The target was the small subunit of acetolactate synthase from Methanosphaera sp., or possibly one domain of it, with this sequence: KLIEVIKVREMKPEQTIRRQLALLKIHAPTEQDKSEIIQYTNIFRGHVIDVTPKTITIEITGNPDKINALMDLLRPYGIKETAKTGITALTRGQKTL

The binder was a 125-residue nanobody, which started as: QVQLQESGGGLVQPGGSLRLSCAASGLTSSYHLMGWFRQAPGKEREFVAMIMRFVDHTDYADSVKGRFTISRDNGKNTVYLQMDSLKPEDTAVYYCAAAKPVPGLGFLVSTVDSWGQGTQVTVSS

This is the structural model for those sequences.
């Protein structure tokens, strides 16, 4: 089945809702590291998906700025693996393309 | 160059309200924290309120909880401090501040990366 493209336009970031999902595996060898990472995850309203003696894996959704901000906070611990979706976007408000 | 410009200070009676604004220019995405400090004559500069730029997370000094509300605009480059139920002990120069994150998300005089020039708030009969 062929899906016809109705409209394609360049969208400015301030005129769009942009969402992305990321999974981040973070080096966390100590209880203090784990506690700090869990606190940041909660502040960003993410979710802990997996915990091992040396790692925590988290899921975060939101706009790219939010995800990048969390990654900035987590970078000093060491981000061992990252997987992201593409960015899904729609126009903001009642306006349609 | 990061620049922070405060406005909204003034003279007000006890129990009154003021709203401070801080317009920022030159902020890079590495600046995660914005907020307000204040300094009364003869005292050290002290934390008042903080808001994160990229998530909805705020923090307040105990002395202002329930009376002050920090907020930001959609562009994340302007922050506001709504000050209600003002008391004479709130009299101070209020400084806008911006910072890059540190472990523990500390927002202290020593960790602030950029300061505004300050705006005077005077609460007196």

The site was a mostly helical surface where the target's hydrophobic Tyr40, Ile43, Phe44, Ala69 and Leu73 lay among polar and charged residues, including Glu36, Gln39, Asp65, Lys66 and Asp72. In the starting nanobody, His32 of CDR1 rested against Ala69 and Asp72 and formed a hydrogen bond with the latter. In CDR2, Met52 touched Phe44, Phe54 touched Asp65 and Ala69, Val55 lay on Ile43 and Phe44, and His57 met Ile43. In CDR3, Pro101 packed against Leu73, Gly104 made a backbone hydrogen bond to Tyr40, and Leu105 lay on Tyr40 and Leu73. Residues are numbered sequentially along each chain, without an antibody numbering scheme.

All structures and effects on binding were computed, and none was tested experimentally. Each round made substitutions in the baseline, the best nanobody up to that point, and was judged against it.

In round 1, model output for P101G with G106R indicated improved binding. The binder's Pro101 had packed against the target's Leu73, which Gly101 only grazed, and position 106 made no lasting contact as either glycine or arginine. These contacts did not explain the gain. Replacing a rigid proline with glycine may have let CDR3 settle differently, but the two substitutions were not tested apart. Both entered the baseline.

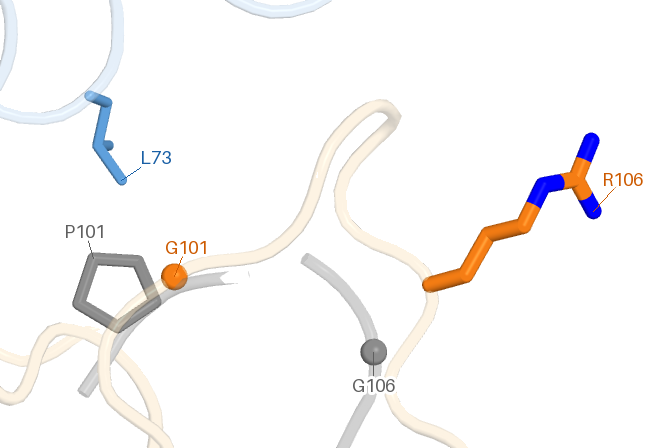
P101G and G106R near the target's Leu73, with old side chains in gray, new ones in orange and target residues in blue. Only one of the repeated predictions is pictured each time, with dashes for its possible hydrogen bonds; the text follows the consensus of the predictions, so the two can differ.

In round 2, the S30Q variant showed essentially unchanged predicted binding. Ser30, in CDR1, only brushed the target's Asp72, and the longer glutamine did the same. Its extra reach produced no firm contact, suggesting a position at the edge of the interface. Serine stayed.

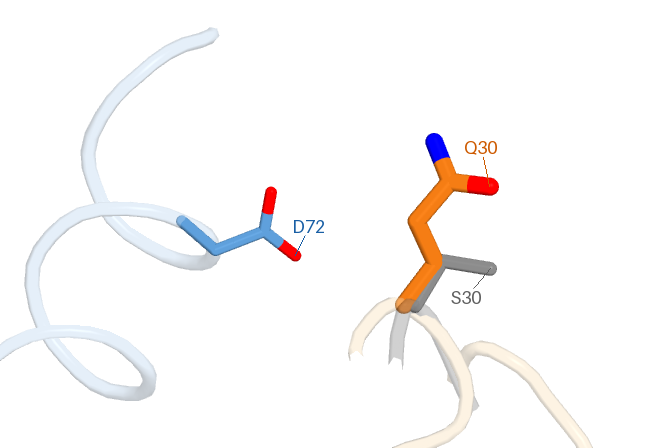
S30Q beside the target's Asp72.

Round 3 suggested that, should the binder carry H32W and M52V, its affinity would fall steeply. No reliable pose emerged for this variant. In the baseline, His32 lay against the target's Ala69, Asp72 and Leu73 and hydrogen-bonded to Asp72, while Met52 touched Phe44. Tryptophan may have been too bulky for the first site, or valine too short for the second. Either could have been responsible, and both were dropped.

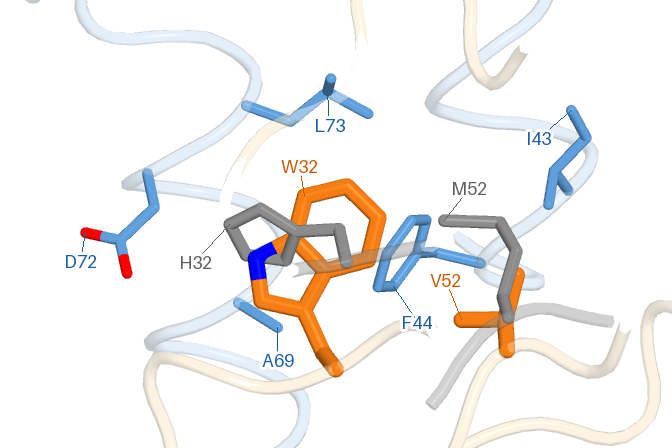
H32W and M52V with the target's Ile43, Phe44, Ala69, Asp72 and Leu73.

In round 4, the S30R and G104D substitutions severely compromised predicted affinity, and the nanobody could not be placed with confidence. Neither original residue had much contact: Ser30 skimmed the target's Asp72, and Gly104, in this baseline, skimmed Gln39 and Tyr40. Glycine can matter without touching much, however, because it fits tight spaces and allows backbone angles that other residues resist. That made G104D a plausible cause, though S30R could not be excluded. The baseline was retained.

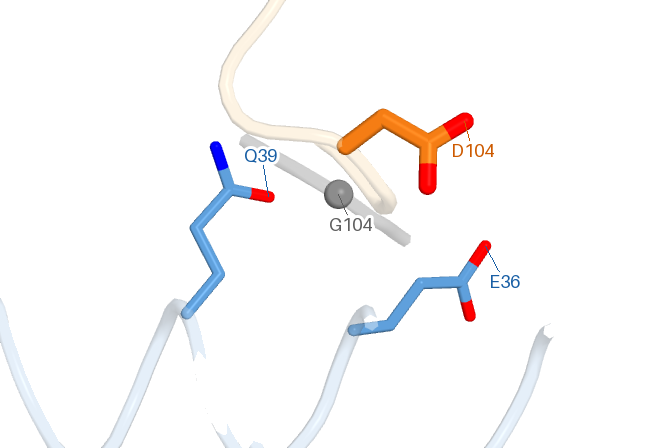
G104D near the target's Glu36 and Gln39, with the variant laid onto the baseline's pose.

Model output for G104E, in round 5, indicated greatly impaired binding. Here a single substitution was enough to leave no credible pose. In place of glycine's light touch on the target's Gln39 and Tyr40, it introduced a bulkier, negatively charged group near the target's Glu36. Charge repulsion, crowding or a strained loop would each fit this result and the earlier one with aspartate. Gly104 was kept.

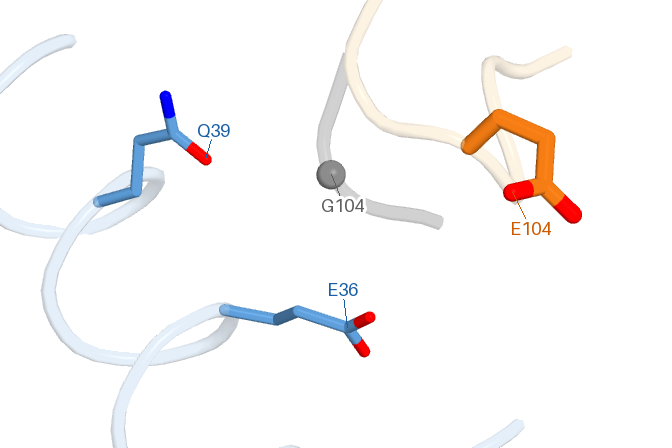
G104E near the target's Glu36 and Gln39, with the variant superimposed on the baseline's pose.

The H32I and V102Y variant of round 6 showed about the same predicted binding as the baseline. Ile32 kept the packing against the target's Ala69 and Leu73 but lost histidine's contact and hydrogen bond with Asp72. Tyr102 made a backbone hydrogen bond to the target's Tyr40, which Val102 had scarcely reached. Elsewhere, the binder's Phe54 and Val55 picked up Lys66 and its Leu105 picked up Gln39, while Val55 lost Ile43. Gains and losses may have cancelled, and the bond to Asp72 appeared dispensable in this combination. Neither substitution was adopted.

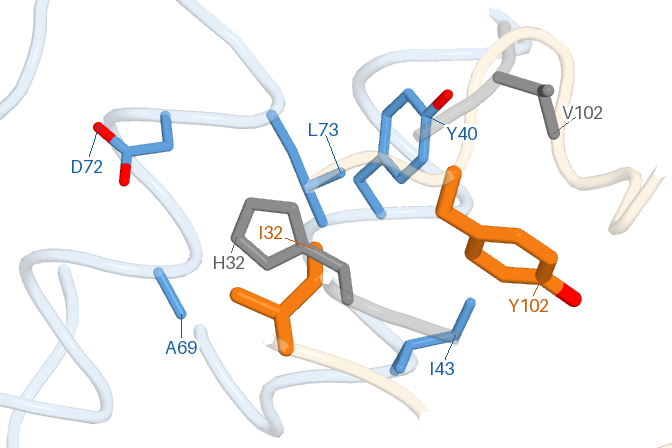
H32I and V102Y with the target's Tyr40, Ile43, Ala69, Asp72 and Leu73.

With M52W, in round 7, the binder's affinity was expected to hold steady. Met52 had touched only the target's Phe44, whereas tryptophan spread over Tyr40, Ile43, Phe44 and Leu73. An aromatic ring suits such a hydrophobic patch, and there was apparently room for it, yet the broader contact brought no advantage. The cost of fitting a large, rigid group may have offset the extra packing. Methionine remained.

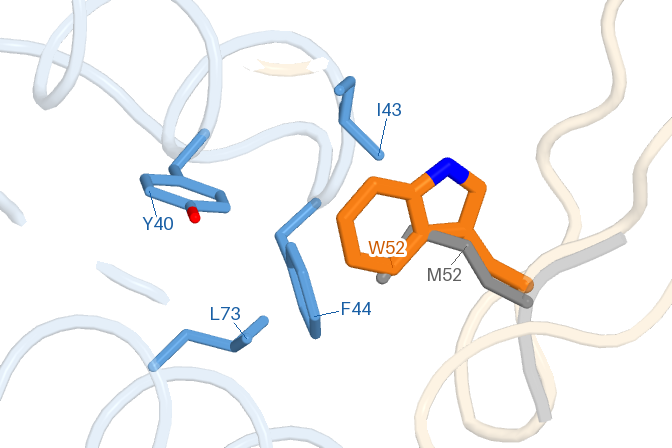
M52W among the target's Tyr40, Ile43, Phe44 and Leu73.

In round 8, the L108S substitution spared predicted affinity. Neither leucine nor serine at this CDR3 position made a stable contact with the target, which probably explains why exchanging a hydrophobic side chain for a small polar one mattered so little. The baseline stood.

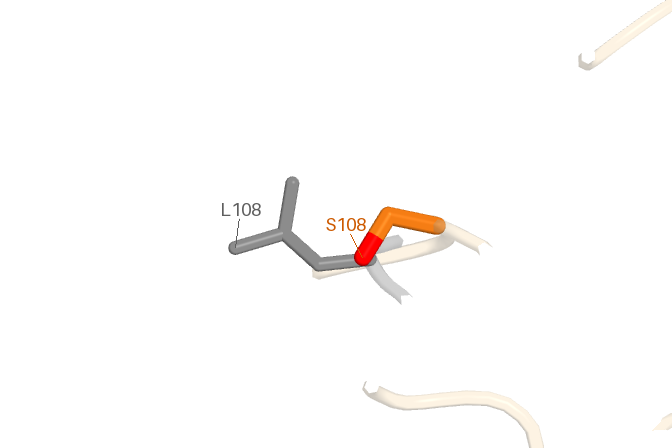
L108S, with no target residue close enough to be drawn.

For V55F, in round 9, model output indicated sharply impaired binding, with no dependable pose. Val55 had sat against the target's Ile43 and Phe44. Phenylalanine preserved the hydrophobic character but added a large ring, so size or shape was the likely problem. Valine was retained.

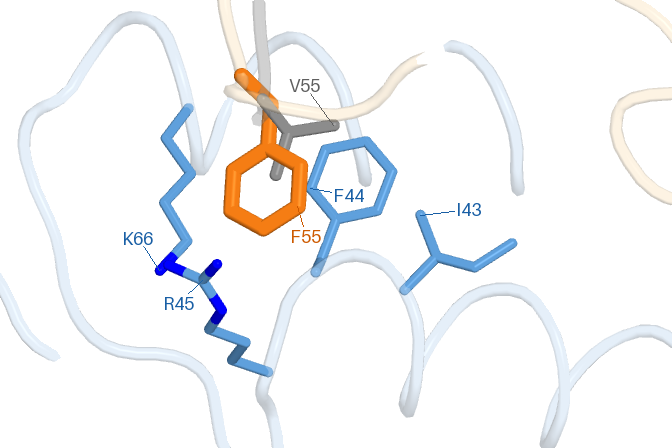
V55F with the target's Ile43, Phe44, Arg45 and Lys66.

Round 10's L33I and V109A variant showed better predicted binding. Leu33, in CDR1, had made no persistent contact, while Ile33 lightly touched the target's Leu73. Position 109 made no steady contact before or after, but the binder's Leu105 gained packing against Gln39. Such small changes suggested an indirect effect on how the loops were seated, and the gain could not be assigned to either substitution. Both were carried forward.

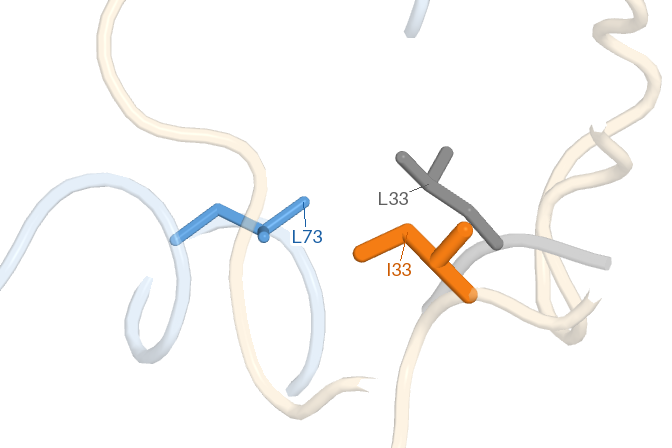
L33I near the target's Leu73.

Round 11 predicted that, should the binder carry V102K, its affinity would stay about level. In the new baseline, Val102 made a backbone hydrogen bond to the target's Tyr40. Lys102 instead packed against Asp72 and Leu73, forming a salt bridge with Asp72 and a hydrogen bond to its backbone. The binder's Gly104 and Asp56 gained backbone hydrogen bonds to Tyr40 and Arg45, respectively, and Leu105 traded Gln39 for Ile43. Charged groups must shed water to pair up, which may be why an attractive salt bridge yielded no net benefit. Lysine was not adopted.

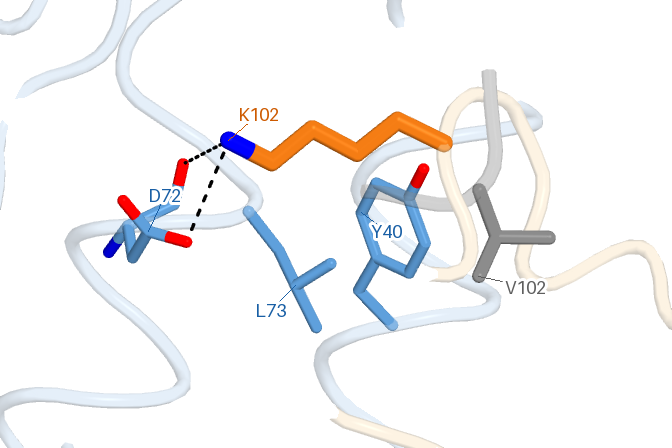
V102K with the target's Tyr40, Asp72 and Leu73.

In round 12, the V102M substitution boosted predicted affinity. Met102 made the same backbone hydrogen bond to the target's Tyr40 as valine had, so the contacts left the improvement unexplained. A flexible, uncharged side chain without valine's branching near the backbone may simply have suited the loop. V102M joined the baseline.

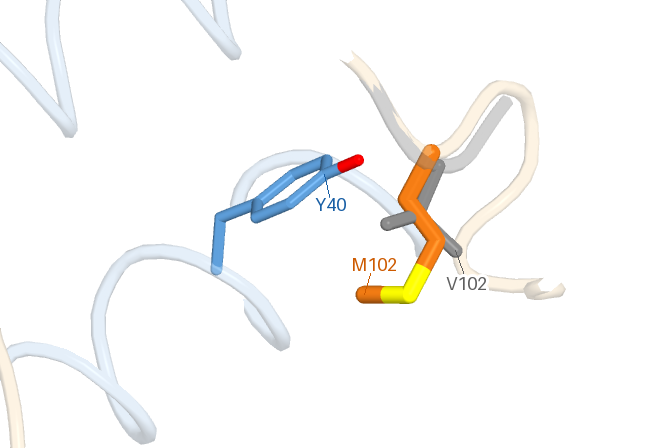
V102M beside the target's Tyr40.

Model output for I33K with G101L, in round 13, pointed to heavily impaired binding, and no convincing complex formed. The binder's Ile33 and Gly101 had each just grazed the target's Leu73. Lysine brought a charge toward this hydrophobic spot, while leucine added bulk and restricted the backbone where glycine had been. Either might have disturbed the loops, and both were discarded.

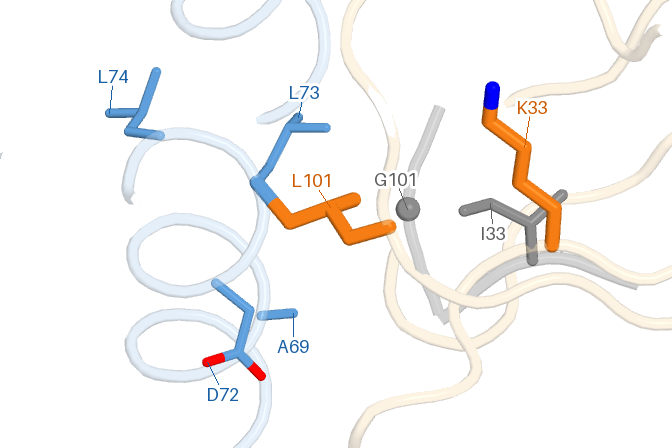
G101L and I33K with the target's Ala69, Asp72, Leu73 and Leu74.

The V55L variant in round 14 showed poorer predicted binding. Leucine kept valine's contacts with the target's Ile43 and Phe44 and also reached Lys66, but the binder's His32 lost its packing against Leu73. The longer side chain may have nudged the nanobody out of position. Together with the larger loss for phenylalanine, this suggested a site sized for valine, which stayed.

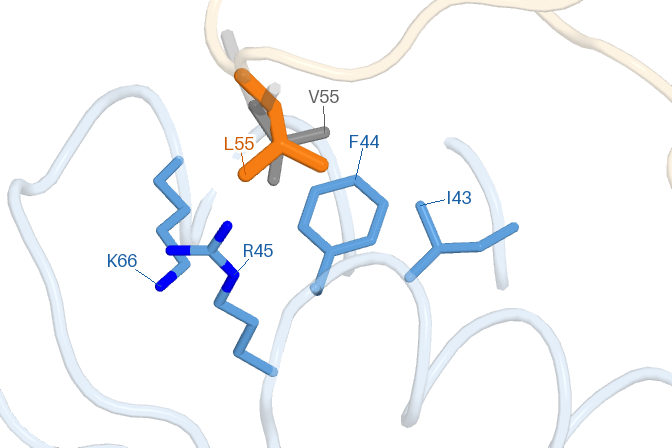
V55L with the target's Ile43, Phe44, Arg45 and Lys66.

With M52R and L105I, in round 15, the binder's affinity was expected to fall drastically, and its pose was left unresolved. Met52 by now lay on the target's Ile43 and Phe44, and Leu105 on Glu36, Gln39 and Tyr40. Since position 52 had accepted tryptophan, arginine's charge on a hydrophobic patch was a likelier problem than its size. Isoleucine's different branching could also have spoiled the fit at 105. Neither was kept.

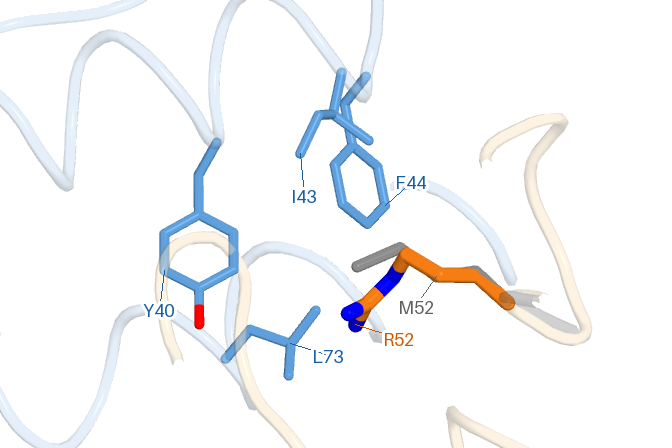
M52R with the target's Tyr40, Ile43, Phe44 and Leu73, with the variant laid onto the baseline's pose.

In round 16, the G104D and L105F substitutions badly compromised predicted affinity, with no trustworthy pose. Gly104 had lightly touched the target's Glu36, so aspartate would have brought like charges close together, consistent with the earlier acidic variants. Phenylalanine might also have crowded Leu105's place against Glu36, Gln39 and Tyr40, but its own effect could not be separated. The baseline was unchanged.

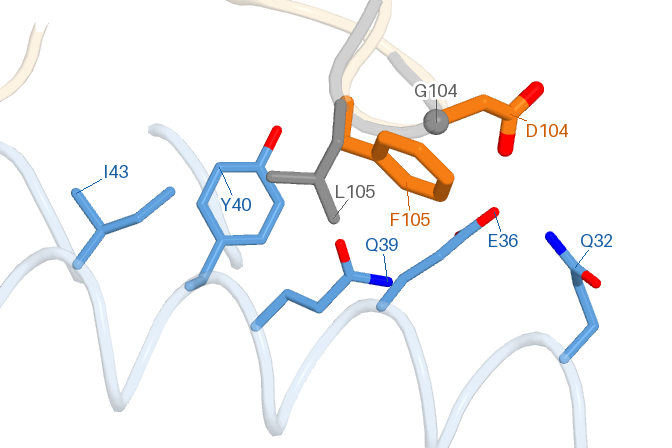
L105F and G104D with the target's Gln32, Glu36, Gln39, Tyr40 and Ile43, with the variant superimposed on the baseline's pose.

The best design overall came from round 12 and carried L33I, P101G, V102M, G106R and V109A. It was predicted to bind far better than the starting nanobody, although confidence in its modeled interface was only moderate. Its sequence was: QVQLQESGGGLVQPGGSLRLSCAASGLTSSYHIMGWFRQAPGKEREFVAMIMRFVDHTDYADSVKGRFTISRDNGKNTVYLQMDSLKPEDTAVYYCAAAKGMPGLRFLASTVDSWGQGTQVTVSS

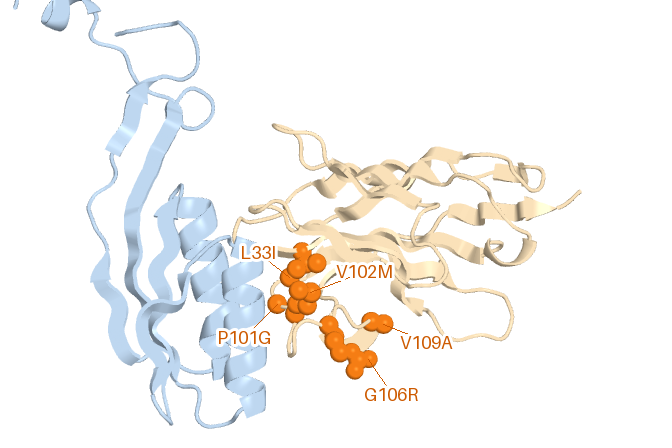
The final complex, with the target in pale blue, the binder in pale orange and the side chains that differ from the start as orange spheres.

For this target, the predictions favored keeping the main packing residues and adjusting the loop positions around them. The target's Ile43 and Phe44 were best served by a compact valine at binder position 55 and a hydrophobic residue at 52, where methionine and tryptophan did about equally well, with His57 alongside Ile43. His32 covered Ala69, Asp72 and Leu73, though isoleucine was tolerated there alongside V102Y. Phe54 covered Asp65 and Ala69 and, like His57, was never varied. In CDR3, the predictions favored methionine at 102, with its backbone hydrogen bond to Tyr40, glycine at 104, and leucine at 105 against Glu36, Gln39 and Tyr40. Gly101 with Arg106, and Ile33 with Ala109, were supported only as pairs.

The predictions most clearly disfavored larger side chains at 55 and acidic ones at 104. Positive charge at 33 or 52, tryptophan at 32, valine at 52, arginine at 30, leucine at 101 and replacements for Leu105 were also suspect, but appeared only in double substitutions. Extra packing or a new salt bridge did not by itself raise predicted affinity.